Substitutions in a minibinder against a Roadblock/LAMTOR2 protein

Target, a Roadblock/LAMTOR2 domain-containing protein from Methanopyri: MIEKILADLNRVEGVVGSLVVSSDGLIVAEAVPPDIDSEIVGAIATTVYGSGERVVDEMELGELEQMLLEATQGKVMIVDVGGEATLVLVVEPDANLGLIRLRAREAAEEIAKQL

Starting binder, 88 residues: GMTLEEIARGVDEAQRAYPDPLVQQTLRTIRHLLRAAQAIADSPEAGLPASKRKAQNYLDVAEMLLRYAVSLGEIMQAREEARRRNGN

The target site comprised a loop from Ser23 to Ile27, the loop residue Asp37, and a helical surface running from Glu39 to Glu58. The binder faced it with its second and third helices and the loop preceding them. All structures and binding effects described here, however plausible, were computed and not measured. Each trial modified the running best, initially the starting design.

Trial 1. Asp20Asn and Leu33Phe were combined. The binder's loop residue Asp20 had formed a salt bridge with target Arg54, and Leu33, in helix 2, had rested on target Glu39 and Ala43. The variant was predicted to bind worse and was dropped. It had no reliable placement; the lost charge, the added bulk or both could have been responsible.

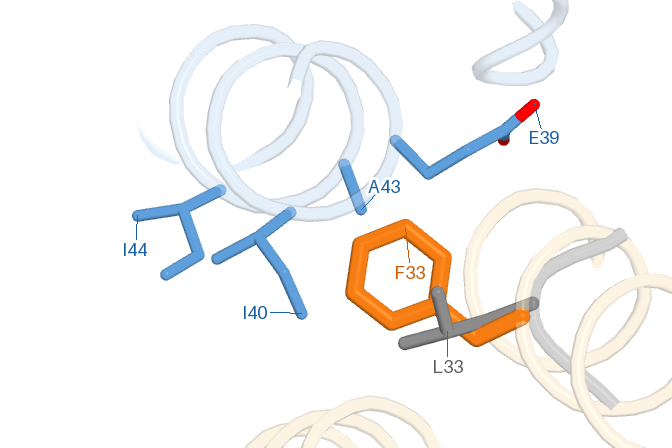
Leu33Phe overlaid on the earlier design's pose near target Glu39, Ile40, Ala43 and Ile44, with the old side chain gray, the new one orange and target residues blue. Each close-up shows one of several predicted models, with close polar atoms joined by dashes; the text goes by what most predictions agree on, which may be fewer bonds.

Trial 2. Leu65Ala shortened a helix 3 side chain that lay against target Thr47. Compared with the running best, it produced looser predicted binding and was discarded. The binding mode became uncertain, perhaps because alanine could not reach far enough to cover the threonine's methyl group.

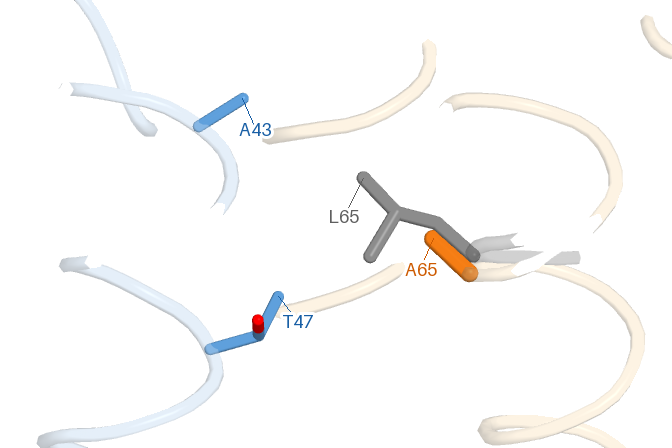
Leu65Ala beside target Ala43 and Thr47.

Trial 3. Ala36Gly removed a helix 2 methyl group that touched target Glu39. The computed effect was unfavorable, and alanine stayed. No dependable complex emerged. Glycine may have both surrendered the contact and made the helix less stable.

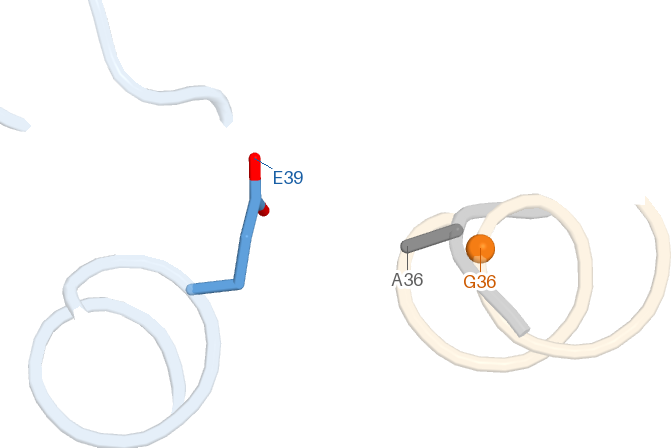
Ala36Gly beside target Glu39.

Trial 4. Thr26Ile replaced a helix 2 residue that only grazed target Thr47. Predicted binding was better than that of the running best, and the substitution was kept. Isoleucine settled against Thr47, although binder Gln25 lost its packing on target Thr46. Exchanging a hydroxyl for a larger hydrocarbon branch probably filled the gap.

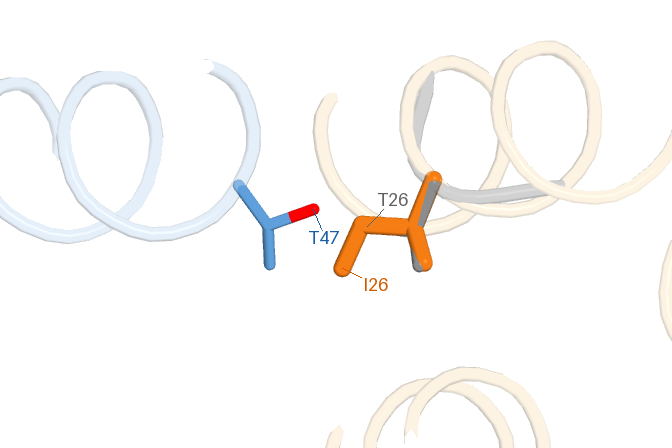
Thr26Ile beside target Thr47.

Trial 5. Asp20Val put a hydrophobic residue in place of the loop aspartate paired with target Arg54. It appeared to impair modelled binding and was not retained. Valine made no lasting target contact. Added packing elsewhere, including binder Met76 on Arg54, apparently did not make up for the salt bridge.

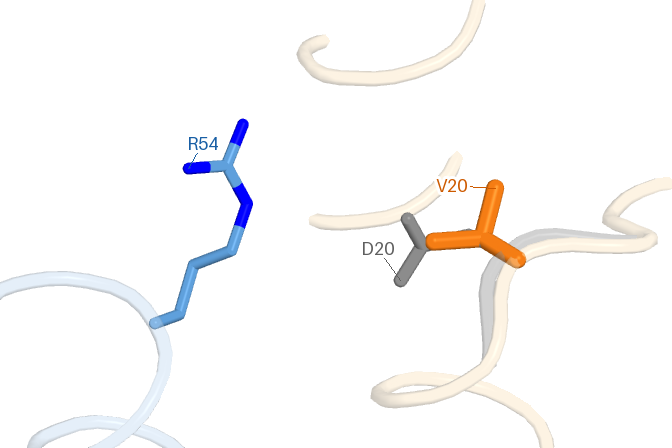
Asp20Val beside target Arg54.

Trial 6. Thr29Ile altered a helix 2 residue that hydrogen-bonded to the backbone of target Asp24 and touched target Ala43. Binding was expected to increase, and this variant became the running best. Isoleucine gave up the hydrogen bond but nestled among Asp24, Ala43 and Thr46. Binder His32 shifted from Asp24 onto target Gly25 and Leu26, hydrogen-bonding to the Gly25 backbone. A fuller fit between the target's loop and helix likely outweighed the lost bond.

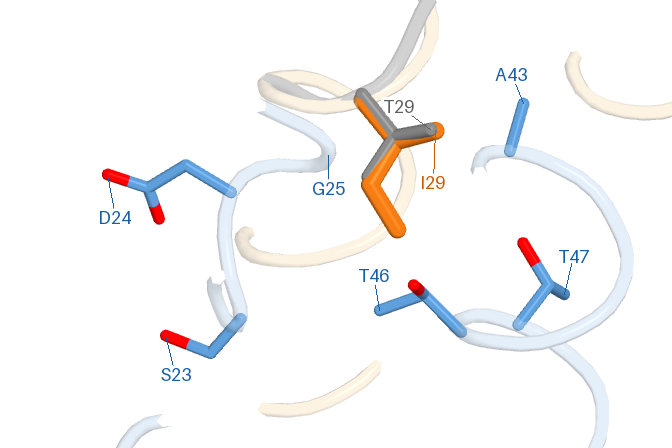
Thr29Ile among target Ser23, Asp24, Gly25, Ala43, Thr46 and Thr47.

Trial 7. Asp20Glu lengthened the salt-bridge partner of target Arg54, while Tyr68Thr replaced a helix 3 residue that covered target Thr47 and hydrogen-bonded to target Ser51. The variant was predicted to bind far worse and was set aside. Glu20 kept the bridge, but Thr68 made no steady contact, binder His32 lost its bond to target Gly25, and binder Arg79 approached the like-charged Arg54. Losing tyrosine was a plausible cause, though the pairing left this unresolved.

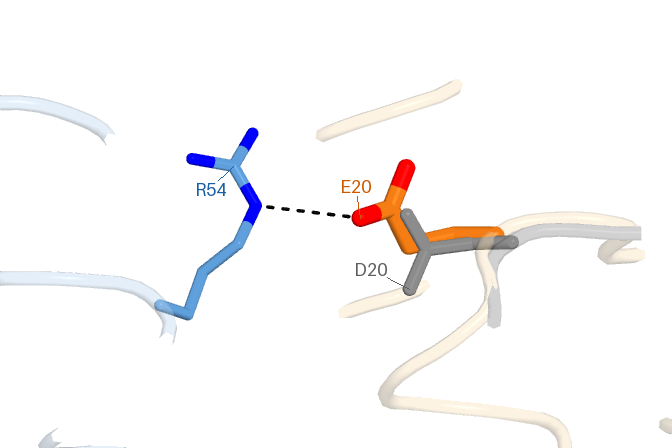
Asp20Glu beside target Arg54.

Trial 8. Tyr68Arg alone exchanged the ring contacting target Thr47 and Ser51 for a flexible, charged chain. It produced much looser predicted binding than the running best, so tyrosine remained. The variant could not be placed with confidence. Arginine, like threonine, presumably could not supply both a broad packing face and a well-positioned hydrogen bond, and its charge may have been repelled by target Arg54.

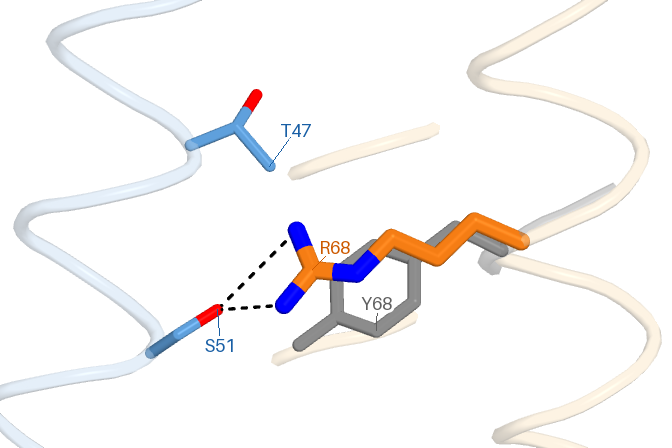
Tyr68Arg beside target Thr47 and Ser51.

Trial 9. Gly1Ser changed the binder's N-terminus, which had no stable target contact, and Met76Glu changed a helix 3 residue that brushed target Arg54. The computed effect was strongly favorable, and both were carried forward. The contacts did not explain it: Ser1 stayed unengaged, Glu76 still only brushed Arg54, and binder Val61 lost contact with target Ile40. Longer-range attraction between Glu76 and Arg54 was possible, but neither substitution was tested alone.

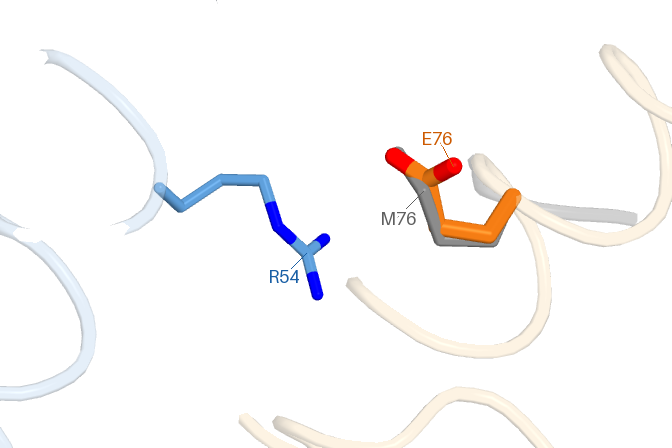
Met76Glu beside target Arg54.

Trial 10. Ile29His and Leu33Ala changed helix 2 together. Ile29 had sat against target Asp24, Ala43 and Thr46, and Leu33 against target Glu39 and Ala43. Predicted binding was far worse than that of the running best, and neither was kept. No convincing arrangement was found. A polar ring and a shortened side chain could each have disrupted the hydrophobic cover over Ala43.

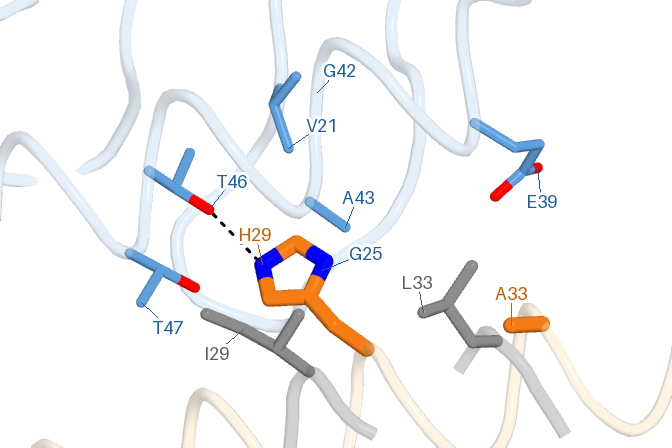
Ile29His and Leu33Ala near target Val21, Gly25, Glu39, Gly42, Ala43, Thr46 and Thr47.

Trial 11. His32Phe replaced a helix 2 residue that lay on target Gly25 and Leu26 and hydrogen-bonded to the Gly25 backbone and to target Glu39. It appeared to impair modelled binding severely and was discarded. Phenylalanine touched the same residues without the hydrogen bonds, and binder Leu33 lost contact with Glu39. The histidine's ring nitrogens therefore seemed to matter beyond its shape.

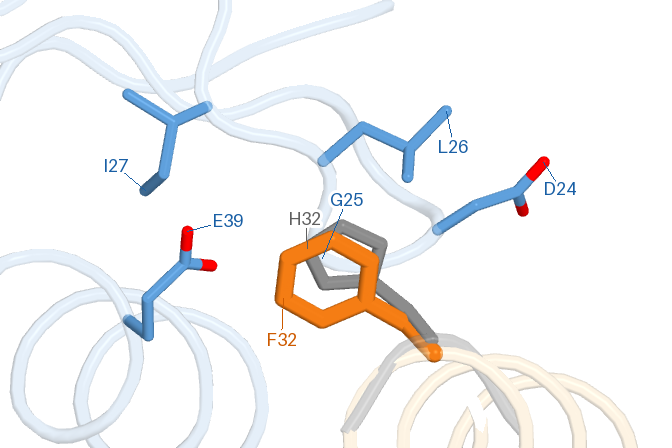
His32Phe among target Asp24, Gly25, Leu26, Ile27 and Glu39.

Trial 12. Leu33Ala, this time alone, trimmed the side chain resting on target Glu39 and Ala43. Binding was expected to fall sharply relative to the running best, and leucine stayed. The complex was again poorly defined, probably because alanine left a cavity. This substitution could thus have accounted for trial 10, leaving the effect of His29 unknown.

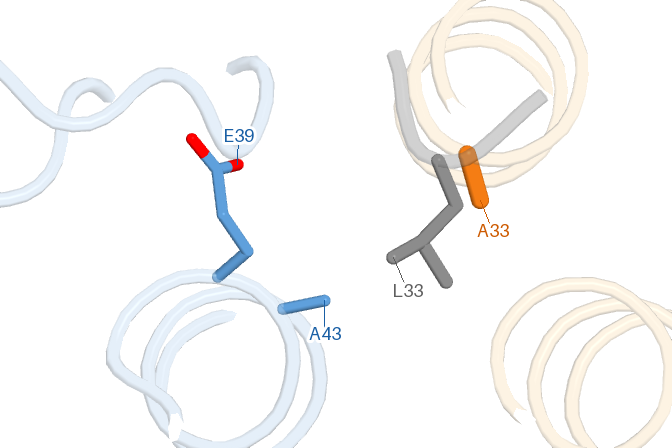
Leu33Ala beside target Glu39 and Ala43.

Trial 13. Asp20Phe substituted an aromatic ring for the carboxylate that bridged to target Arg54. The variant was predicted to bind worse and was not adopted. Phenylalanine found no stable partner, and binder Arg79 sat close to Arg54. As with valine, the likely cost was the missing negative charge.

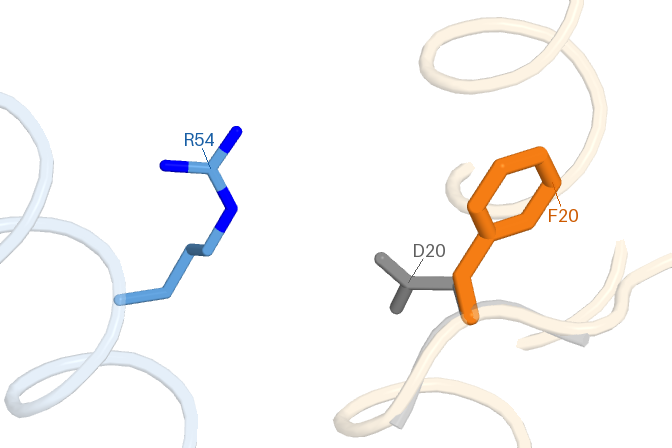
Asp20Phe beside target Arg54.

Trial 14. Leu22Glu placed an acid early in helix 2, where leucine had packed against target Gly50 and Arg54. It produced far looser predicted binding than the running best and was dropped. Glu22 formed a salt bridge with Arg54 but no longer covered Gly50, and binder Arg79 drew near Arg54. The new bridge probably could not repay the loss of hydrophobic cover over the surface that glycine leaves open.

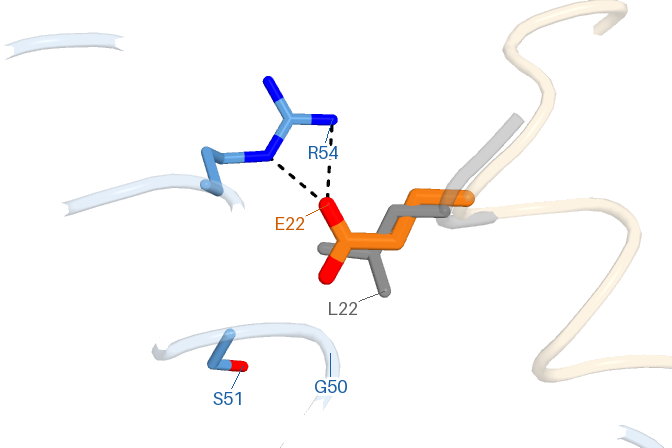
Leu22Glu beside target Gly50, Ser51 and Arg54.

Trial 15. Val61Tyr enlarged a helix 3 residue that touched target Ile44. The computed effect was unfavorable, and valine was retained. Tyrosine reached both Ile44 and target Ile40, so the contacts alone did not account for the result; the ring may have been too bulky.

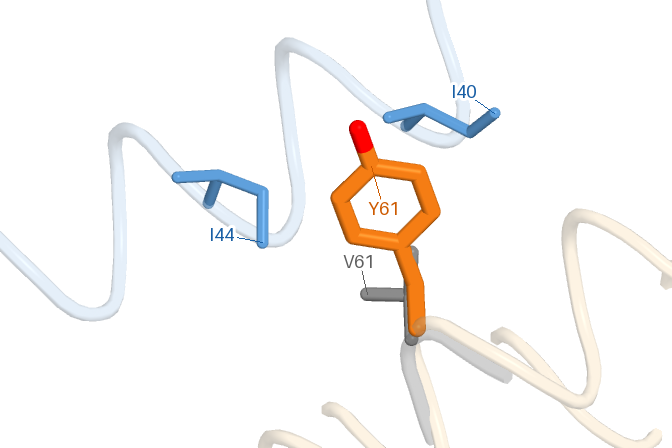
Val61Tyr beside target Ile40 and Ile44.

Trial 16. Glu76Lys reversed the charge of the helix 3 residue at the fringe of target Arg54. Predicted binding was much worse than that of the running best, so glutamate stayed. Lysine brought its positive charge close to the arginine. Repulsion was the likely reason, consistent with an electrostatic contribution from Glu76 in trial 9.

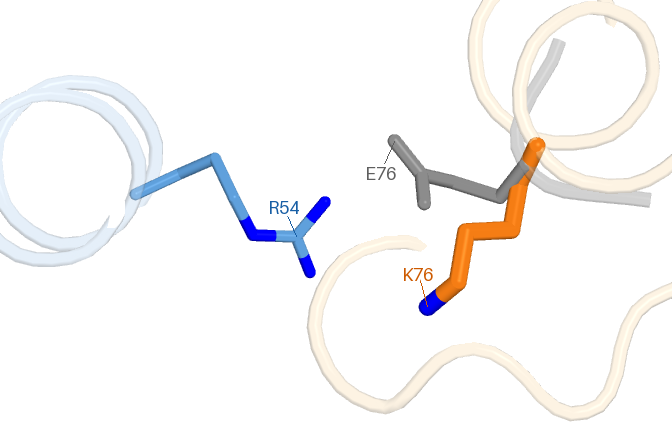
Glu76Lys beside target Arg54.

Trial 17. Leu33Phe enlarged the residue on target Glu39 and Ala43, and Arg79Met removed a helix 3 salt bridge to target Glu58. Together they appeared to impair modelled binding greatly, and neither was kept. Phe33 touched target Ile40 and Ala43, Met79 scarcely reached Glu58, and binder Arg28 and His32 lost packing on target Asp24 and Gly25, respectively, along with the Gly25 hydrogen bond. The ring may have displaced helix 2, but its effect could not be separated from the lost bridge.

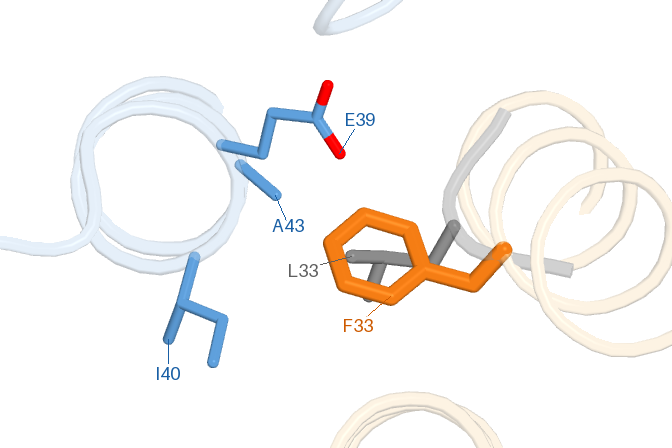
Leu33Phe beside target Glu39, Ile40 and Ala43.

The best design overall came from trial 9 and carried Gly1Ser, Thr26Ile, Thr29Ile and Met76Glu. It was predicted to bind far better than the starting design, with a confidently modelled interface.

Final binder: SMTLEEIARGVDEAQRAYPDPLVQQILRIIRHLLRAAQAIADSPEAGLPASKRKAQNYLDVAEMLLRYAVSLGEIEQAREEARRRNGN

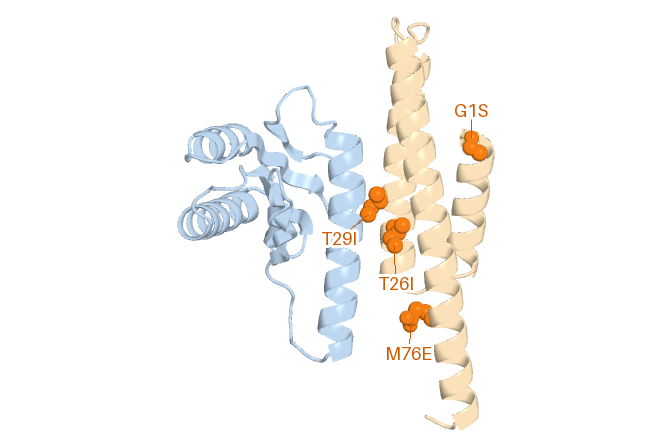
The final complex, with the target pale blue, the binder pale orange and side chains differing from the start as orange spheres.

The predictions favored aliphatic side chains along the target helix: binder Leu22 over Gly50, Ile26 and Leu65 on Thr47, Ile29 and Leu33 around Ala43, Ala36 on Glu39, and a compact Val61 on Ile44. They also favored rings able to hydrogen-bond, with binder His32 linking target Gly25 and Glu39, and binder Tyr68 spanning target Thr47 and Ser51. Near target Arg54, they preferred an acid at binder position 20 and glutamate over lysine at 76.

The final interface also included binder Gln25 bonding to the target Ser23 backbone, Arg28 pairing with target Asp24, Tyr58 bonding to target Asp37, and Arg79 pairing with target Glu58, although none was varied alone. The predictions argued against shrinking binder positions 33, 36 or 65, placing tyrosine at 61, removing the hydrogen bonds at 32 or 68, adding positive charge near target Arg54, or trading the packing of binder Leu22 for a salt bridge.